The target was a DUF4625 domain-containing protein from Pontibacter.

Target sequence: MKIKAMLASMVAVCMLTACEDLFEDGSMQPDGSNPSLTVNNPSNNQAVTATSGLRVNVTAVDKDKFNEINFVLTSQNSDKAVVSFKKLSDKNVVVVDTTLNMTGVAPGAYTLKISATDKRTNLSEQNVLVNVK

Starting nanobody binder, numbered sequentially along the chain: EVQLQASGGGFVQPGGSLRLSCAASGSTLSVYAIGWFRQAPGKEREFVSAIRLSGDGDSYYADSVKGRFTISRDNSKNTVYLQMNSLRAEDTATYYCAPMYNSKSNDYYNYWGQGTQVTVSS

Predicted complex (target, then binder):
């Protein structure tokens, strides 16, 4: 397990769960059982073109039902998302296999953030580098 | 980093059984689950089954294999098994095992070991 990754993720989860934990609304709380995530595609540093799109193939499993799998593509020179895609689910196994529309995305270096969140607000995420030609 | 080696494939008749093995070496501390995936020629790789390596060892199955396949682990051998029963022609594929991560930040893992061929044919 990567300690650096765990620490950063725990900070993000704490910020999210702190807001939810402050409200008595019956929301589910994190139980330390984060989603398990495998990214089949893209490969790290994969080259794509805007016309080809960006295929994403991701599998997540969790003992708690999922809420969503979120995909956000951001240029390394900006904090604005240029592509966003969300798959909602209430299952224990989620597979996403689709091609994101890259129309208008300029050539350059990008980061694809893939986030899996379950209904107990546990989070796993991976960042994948993508090069748009 | 973890290394996964899938083995145990072969030829089997419809209705038969086969057990696949996924042996792990290297560091498994960052790997929270191991998943089995399969790819038939001309098709996309698809999820088959997964098992958590710690805790209660929760198991997950694709709908197409529920009731026929059983995933298990032997932590003393760092090995995950896929018992495949009641095999059908549509189970013919190359089977891969892959690590599944629950990390919460910037390090990317996209790892595929070598596959093992399963062929179900009369």
């Amino acid at each position: 397990m990567k300690i650096k990754a765990m620490l950063a993720s725990m900070v993000a989860v704490c910020m999210l769960t702190a807001c939810e934990d402050l409200f008595e609304d019956g929301s589910m709380q994190p139980d330390g059982s984060n989603p398990s995530l495998t990214v089949n595609n893209p490969s790290n540093n994969q080259a794509v073109t805007a016309t080809s799109g960006l295929r994403v193939n991701v599998t997540a499993v969790d003992k708690d039902k999922f809420n969503e799998i979120n995909f956000v593509l951001t240029s390394q020179n900006s904090d604005k998302a240029v592509v966003s895609f969300k798959k909602l689910s209430d299952k224990n196994v989620v597979v996403v296999d689709t091609t994101l529309n890259m129309t208008g995305v300029a050539p350059g270096a990008y980061t694809l953030k893939i986030s899996a969140t379950d209904k107990r607000t546990n989070l796993s995420e991976q960042n994948v580098l993508v090069n748009v030609k | 980093e973890v290394q996964l080696q899938a083995s145990g494939g072969g030829f089997v008749q419809p209705g038969g059984s086969l057990r696949l093995s996924c042996a792990a070496s290297g560091s498994t501390l960052s790997v929270y689950a191991i998943g089995w995936f399969r790819q038939a020629p001309g098709k996309e790789r698809e999820f088959v089954s997964a098992i958590r390596l710690s805790g209660d060892g929760d198991s997950y199955y694709a709908d197409s294999v529920k009731g026929r396949f059983t995933i298990s682990r032997d932590n003393s051998k760092n090995t995950v098994y896929l018992q495949m029963n009641s095999l059908r022609a549509e189970d013919t594929a190359t089977y891969y095992c892959a690590p599944m991560y629950n990390s919460k930040s910037n390090d990317y893992y996209n790892y595929w070991g070598q596959g093992t061929q399963v062929t179900v044919s009369s």

All structures and outcomes below are computed predictions, and none was tested experimentally.

## Mutant 1: R52M

In the R52M mutant, predicted binding was about as strong as in the starting sequence, which remained the working design. In the binder's CDR2, R52 had hydrogen-bonded to target S33 while lying near the positive charge of target K63. Methionine only grazed target G32, S36 and V61. Relief of charge repulsion may have offset the lost bond.

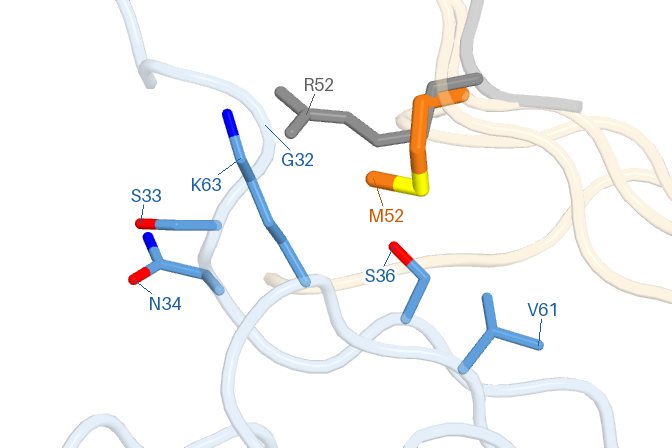
R52M, with the old side chain gray, the new one orange, and target residues including S33, V61 and K63 blue. Here and below, any dashes link polar atoms that lie close in one sampled model; the description keeps to bonds found in a majority of the models.

## Mutant 2: D107Y

With D107Y, predicted affinity for the target improved, and this became the working design. The CDR3 aspartate had made no lasting contact, whereas tyrosine rested against target L129, plausibly covering a hydrophobic patch. The backbones of binder S103 and S105 gained hydrogen bonds to target Q126 and N127, respectively, although binder N102 lost one to target S124.

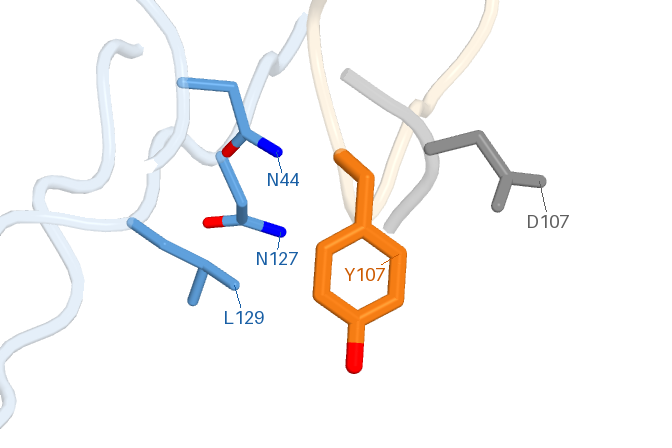
D107Y near target N44, N127 and L129, with the old binder laid onto the new pose.

## Mutant 3: T28I

The T28I substitution was computed to be about neutral for binding and was not kept. Neither side chain at this CDR1 position steadily touched the target. The pose shifted, bringing binder Y32 against target S36 while binder M100 lost its packing on target S36 and L37. The gains and losses may have cancelled.

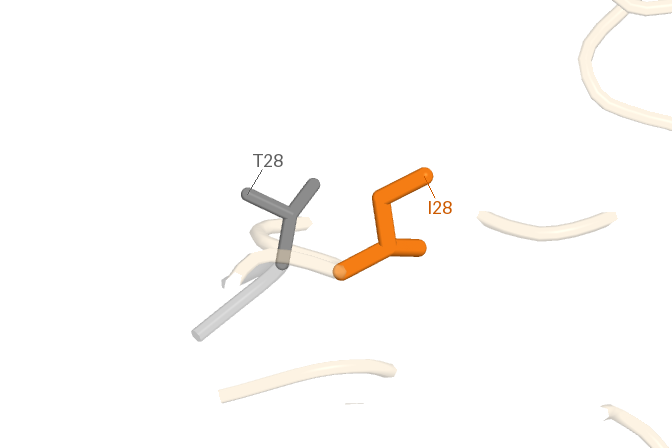
T28I, with the old binder laid onto the new pose and no target residue close enough to draw.

## Mutant 4: Y108N

The modelled interface of Y108N was likely on a par with that of the working design, which stayed unchanged. In CDR3, Y108 had packed against target T38, V39 and Q126 and bonded to the backbones of target V39 and N127. Asparagine kept only the Q126 contact. Binder Y107 took over the backbone pairing with target N127, which may have compensated.

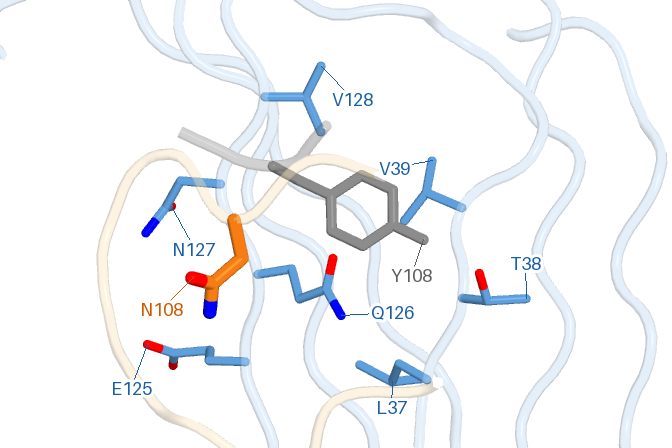
Y108N beside target T38, V39, Q126 and N127.

## Mutant 5: L29V, Y32H, L53I

In the mutant combining L29V, Y32H and L53I, binding was predicted to be about as strong as in the working design, and none was retained. Binder positions 29 in CDR1 and 53 in CDR2 stayed off the interface, and H32 brushed target S36 as tyrosine had. Such peripheral changes seemed to matter little, even though binder N110 lost its bond to the target V39 backbone.

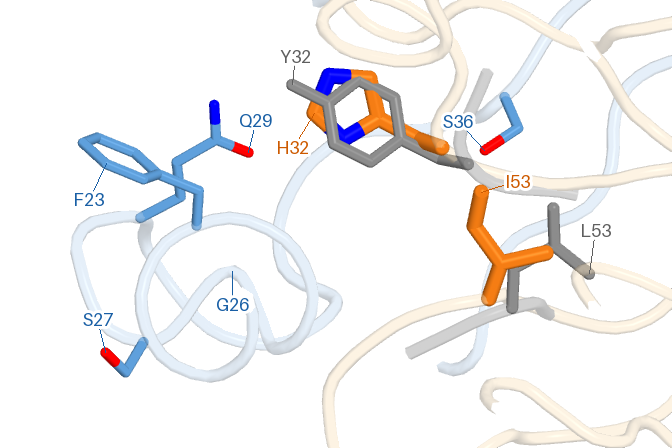
Y32H and L53I with target F23, G26, S27, Q29 and S36.

## Mutant 6: A50F, L53V, Y107I

With A50F, L53V and Y107I, predicted affinity worsened sharply, and the mutant was dropped. In CDR2, F50 kept alanine's contact with target V61 and also reached target S36, while V53 made no steady contact. Binder I107 still met target L129. However, backbone hydrogen bonds from binder P99 to target T38 and from binder S105 to target N127 disappeared. Crowding by phenylalanine was a possible cause, but it was not tested alone.

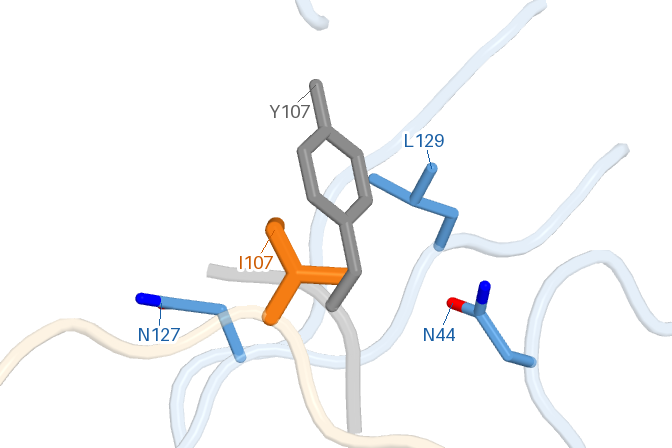
Y107I near target N44, N127 and L129.

## Mutant 7: S30D, Y32N, S54R

Together, S30D, Y32N and S54R were computed to stabilize binding, and all three joined the working design. In CDR1, N32 hydrogen-bonded to target S36, which tyrosine had only skimmed. Binder D30 and R54, like the serines before them, had no steady partner. Binder N102 gained bonds to target S124 and Q126, while binder S103 and S105 lost backbone bonds. A short amide plausibly suited the S36 hydroxyl, though its contribution was not isolated.

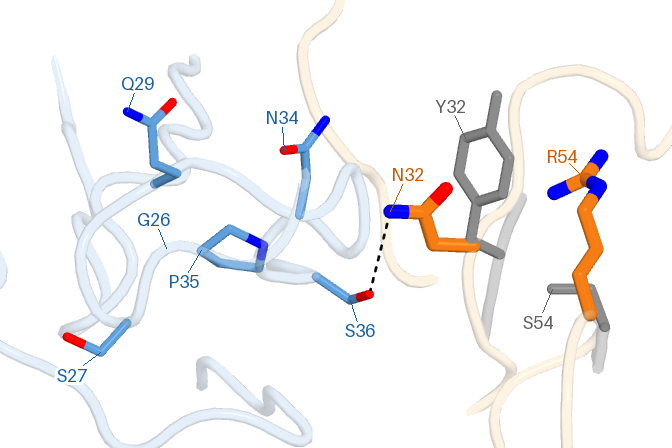
Y32N and S54R with target residues including N34, P35 and S36.

## Mutant 8: S103H, Y108N

The modelled interface with S103H and Y108N was likely better than that of the working design, and both were carried forward. In CDR3, H103 lay against target E125, whose backbone serine had bonded. The pose shifted, and binder N108 left tyrosine's former partners to pack against target N44 and bond to its backbone. Binder N32 and N102 both gained bonds to the target P35 backbone. Y108N alone had been neutral in an earlier background, so the gain may have depended on H103 or on the substitutions adopted since.

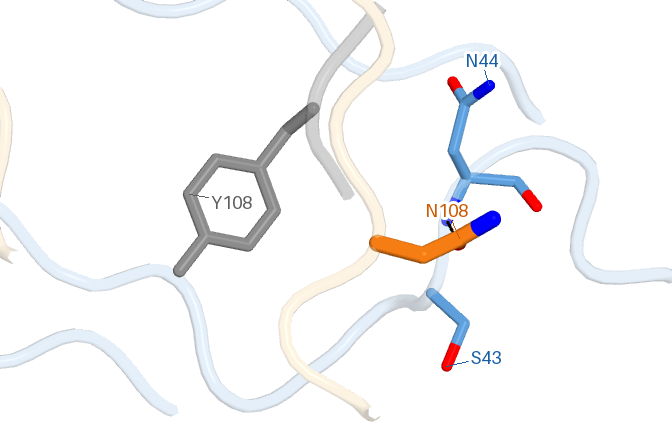
Y108N near target S43 and N44, with the old binder laid onto the new pose.

## Mutant 9: Y101T, Y109P

In the mutant carrying Y101T and Y109P, predicted binding was weaker than in the working design, so neither was kept. In CDR3, T101 preserved the backbone pairing with target L37 and still bonded to target Q126. Binder P109 lost tyrosine's packing against target T38 and V39 and its bond to target Q126, and binder N102 lost several hydrogen bonds. Removing the ring at 109 was a plausible cause, though either substitution could have disturbed the loop.

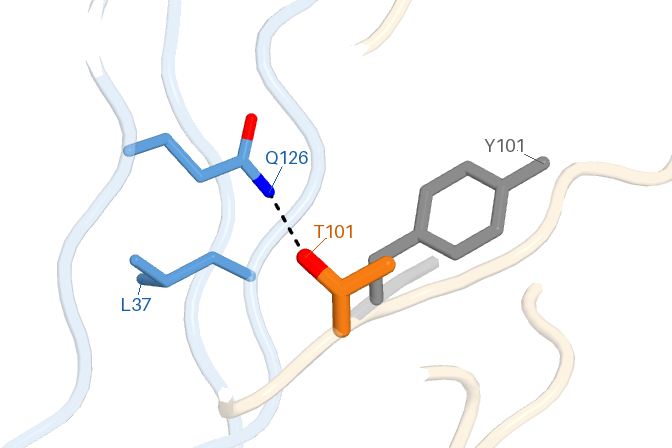
Y101T beside target L37 and Q126.

## Mutant 10: P99L, H103Y

With P99L and H103Y, expected affinity fell steeply, and the pair was discarded. Both CDR3 positions kept their contacts, L99 through its backbone to target T38 and Y103 against target E125. The pose moved, however, and binder N102 lost its bonds to the backbones of target P35 and L123. Losing proline's rigidity or enlarging the ring at 103 may have misaligned the loop.

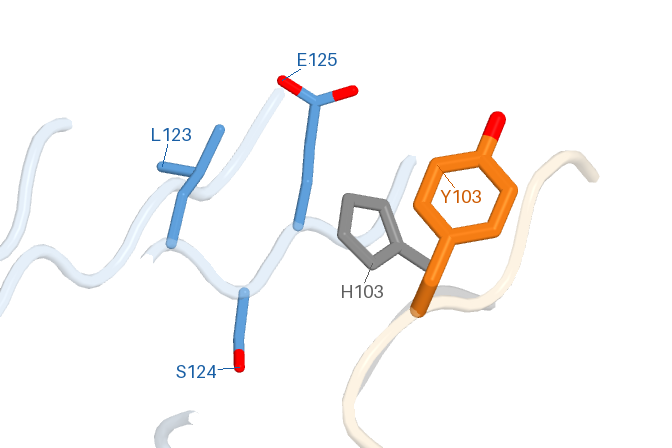
H103Y beside target L123, S124 and E125.

## Mutant 11: A50L, Y109F

The combination of A50L and Y109F was computed to be strongly destabilizing for binding and was set aside. Binder L50 reached target V93 as well as V61, but in the shifted pose, framework residue F47 lost target V61. Binder F109 held none of tyrosine's contacts with target T38, V39 and Q126. Either added bulk at 50 or the missing hydroxyl at 109 could have been responsible.

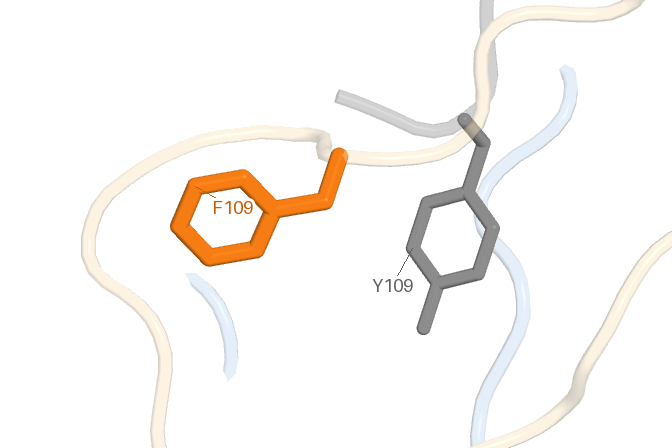
Y109F, with the old binder laid onto the new pose and no target residue near enough to draw.

## Mutant 12: R52L, G55K, Y101L

The modelled interface with R52L, G55K and Y101L was likely far worse than that of the working design, which was retained. Binder R52 had bonded to the backbones of target G32 and N34, which a leucine side chain cannot do. Binder K55 found no steady partner, and L101 kept its pairing with target L37 but lost the bond to target Q126. The pose also shifted. Arginine may have mattered more here than in mutant 1, but the effects could not be separated.

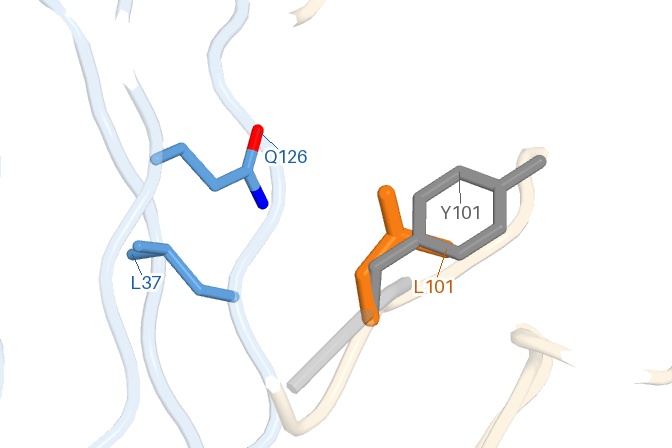
Y101L beside target L37 and Q126.

## Mutant 13: M100Q, N106H, Y107Q

In the mutant with M100Q, N106H and Y107Q, predicted binding was far weaker, and all three were rejected. In CDR3, M100 had nestled among target S36, L37, T38, T59 and V61, N106 had engaged target N44, N127 and L129, and Y107 had only brushed target N44. No reliable pose emerged, so new contacts could not be read. Polar glutamine may have been poorly suited to methionine's partly hydrophobic site.

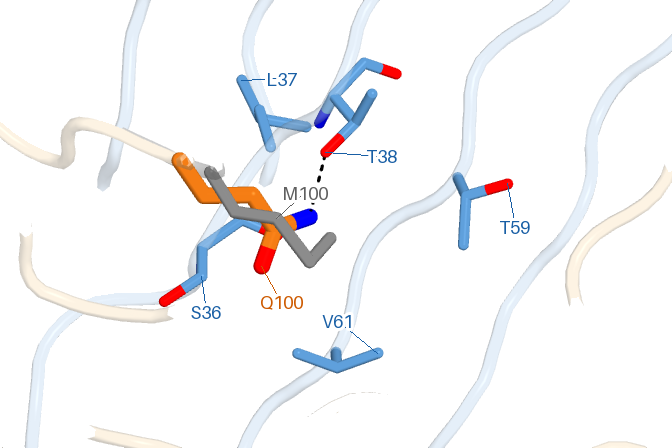
M100Q with target S36, L37, T38, T59 and V61.

## Mutant 14: Y101E, K104R, S105L

With Y101E, K104R and S105L, predicted affinity worsened greatly, leaving the working design unchanged. In CDR3, E101 retained both backbone bonds. Binder R104 still touched target Q126 but lost the backbone pairing with target E125 and N127, and L105 lost serine's bond to target N127. Binder N32 also released target P35 and S36. Loosening of CDR3 from the target strand may have contributed, despite new contacts by binder Y107.

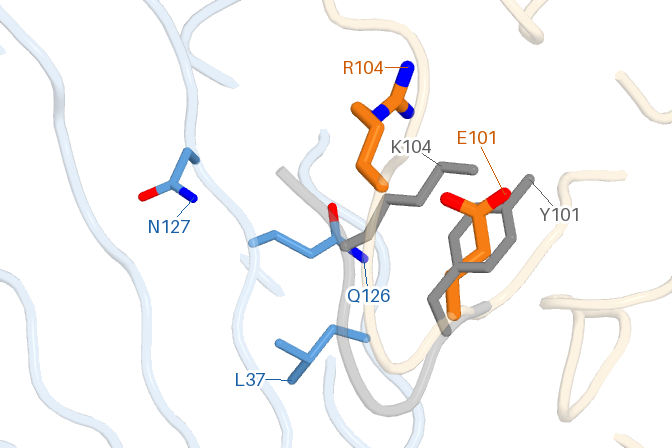
Y101E and K104R near target L37, Q126 and N127, with the old binder laid onto the new pose.

## Mutant 15: A50P, H103Q, N110P

Together, A50P, H103Q and N110P were computed to destabilize binding severely and were not adopted. Binder P50 still met target V61, but Q103 only skimmed target E125, and P110 lost asparagine's bond to target S43. As the pose shifted, framework residue Y60 lost its contact with target D62 and its bond to the target K63 backbone. Proline restricts the backbone and lacks an amide hydrogen, so either one may have distorted the binding surface.

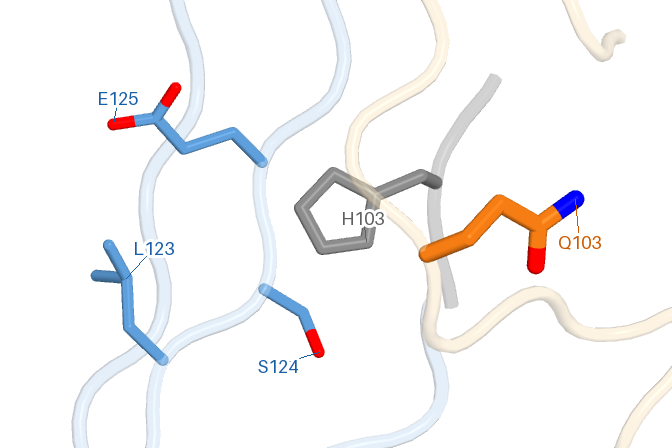
H103Q beside target L123, S124 and E125.

## Mutant 16: N106E

The modelled interface of N106E was likely worse than that of the working design, so asparagine stayed. Glutamate remained against target L129 but lost the bonds from this CDR3 position's backbone to target N44 and N127. Binder S105 and N110 also lost their bonds to target N127 and S43, respectively. The longer, charged side chain may have pulled the backbone out of position.

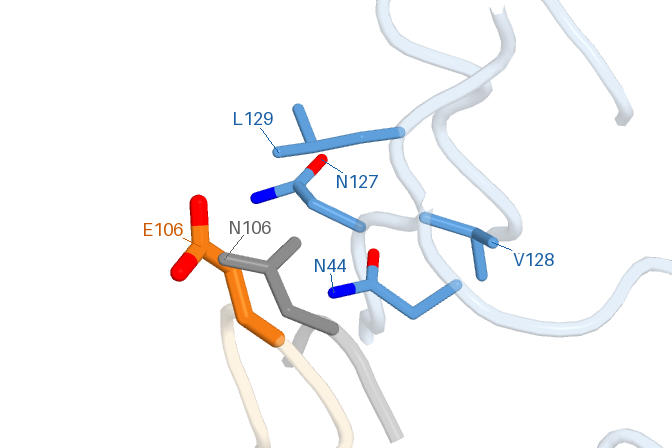
N106E with target N44, N127, V128 and L129.

## Mutant 17: G55R, N106L

In the mutant pairing G55R with N106L, predicted binding was weaker than in the working design, and neither was kept. The new CDR2 arginine reached target P30, whereas glycine had made no steady contact. Binder L106 preserved the contacts with target N127 and L129 but, like glutamate, lost the bond to target N44. That shared loss suggested that asparagine helped position the backbone, although G55R might also have contributed.

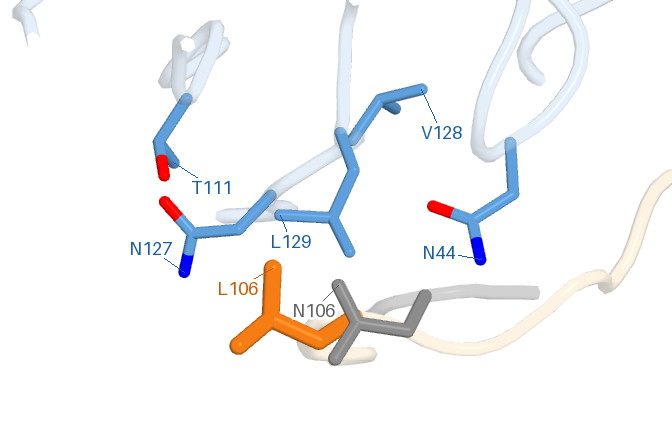
N106L with target residues including N44, N127 and L129.

## Mutant 18: A50D

With A50D, predicted affinity dropped sharply, and the substitution was rejected. Binder A50 had rested against target V61, and the mutant could not be placed on the target with confidence. Burying a carboxylate against valine, with no partner to replace the surrounding water, probably carried a large penalty.

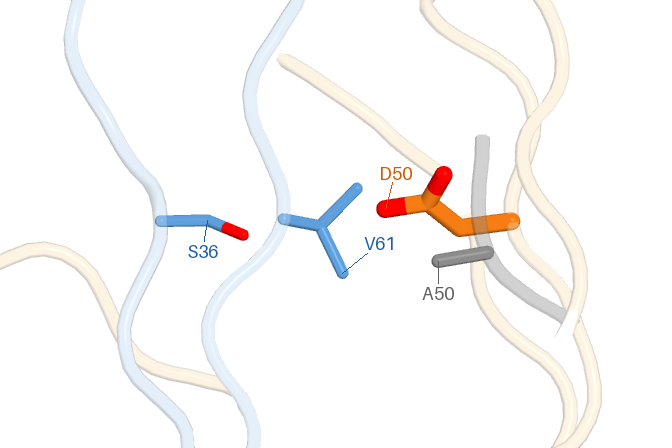
A50D with target S36 and V61.

## What the predictions favored

The best design overall was mutant 8, carrying S30D, Y32N, S54R, S103H, D107Y and Y108N. It was predicted to bind far better than the starting nanobody, and its interface was modelled with confidence.

Final sequence: EVQLQASGGGFVQPGGSLRLSCAASGSTLDVNAIGWFRQAPGKEREFVSAIRLRGDGDSYYADSVKGRFTISRDNSKNTVYLQMNSLRAEDTATYYCAPMYNHKSNYNYNYWGQGTQVTVSS

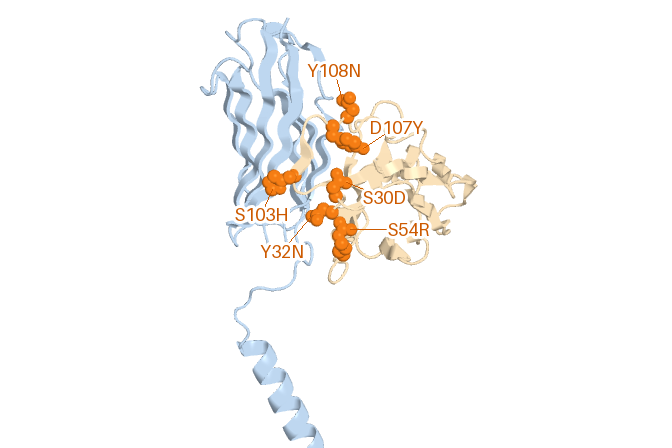
The final complex, with the target pale blue, the binder pale orange and side chains that differ from the start as orange spheres.

The predictions favored a binder that covered target T38, T59, V61 and V93 with hydrophobic and aromatic side chains, supplied by framework F37, F47, Y60 and W112 and by M100 in CDR3. Binder E44 added a salt bridge to target R55. Those framework residues were never varied, so their importance was inferred from contacts. Binder position 50 appeared to need a small, nonpolar side chain: aspartate alone was strongly unfavorable, as was every combination containing phenylalanine, leucine or proline there.

Around this patch, the predictions favored hydrogen bonds, many to the target's backbone. Binder N32 and R52 engaged the target stretch from G32 to S36, and the backbones of binder P99 and Y101 held target T38 and L37. Binder residues 102 to 106 ran along the target strand from L123 to L129, while binder N108 and N110 reached target N44 and S43. Short polar side chains suited many of these sites, with the most direct evidence for asparagine at 106. Tyrosine at 109 provided both packing and a hydrogen bond. Tyrosine at 107 helped when introduced, although its contact with target L129 did not persist.

The predictions argued against charge or bulk at binder position 50 and against glutamate or, less certainly, leucine at 106. On the weaker evidence of combined substitutions, they also favored keeping P99, M100, Y101, K104, S105 and Y109 and avoiding new prolines at the interface.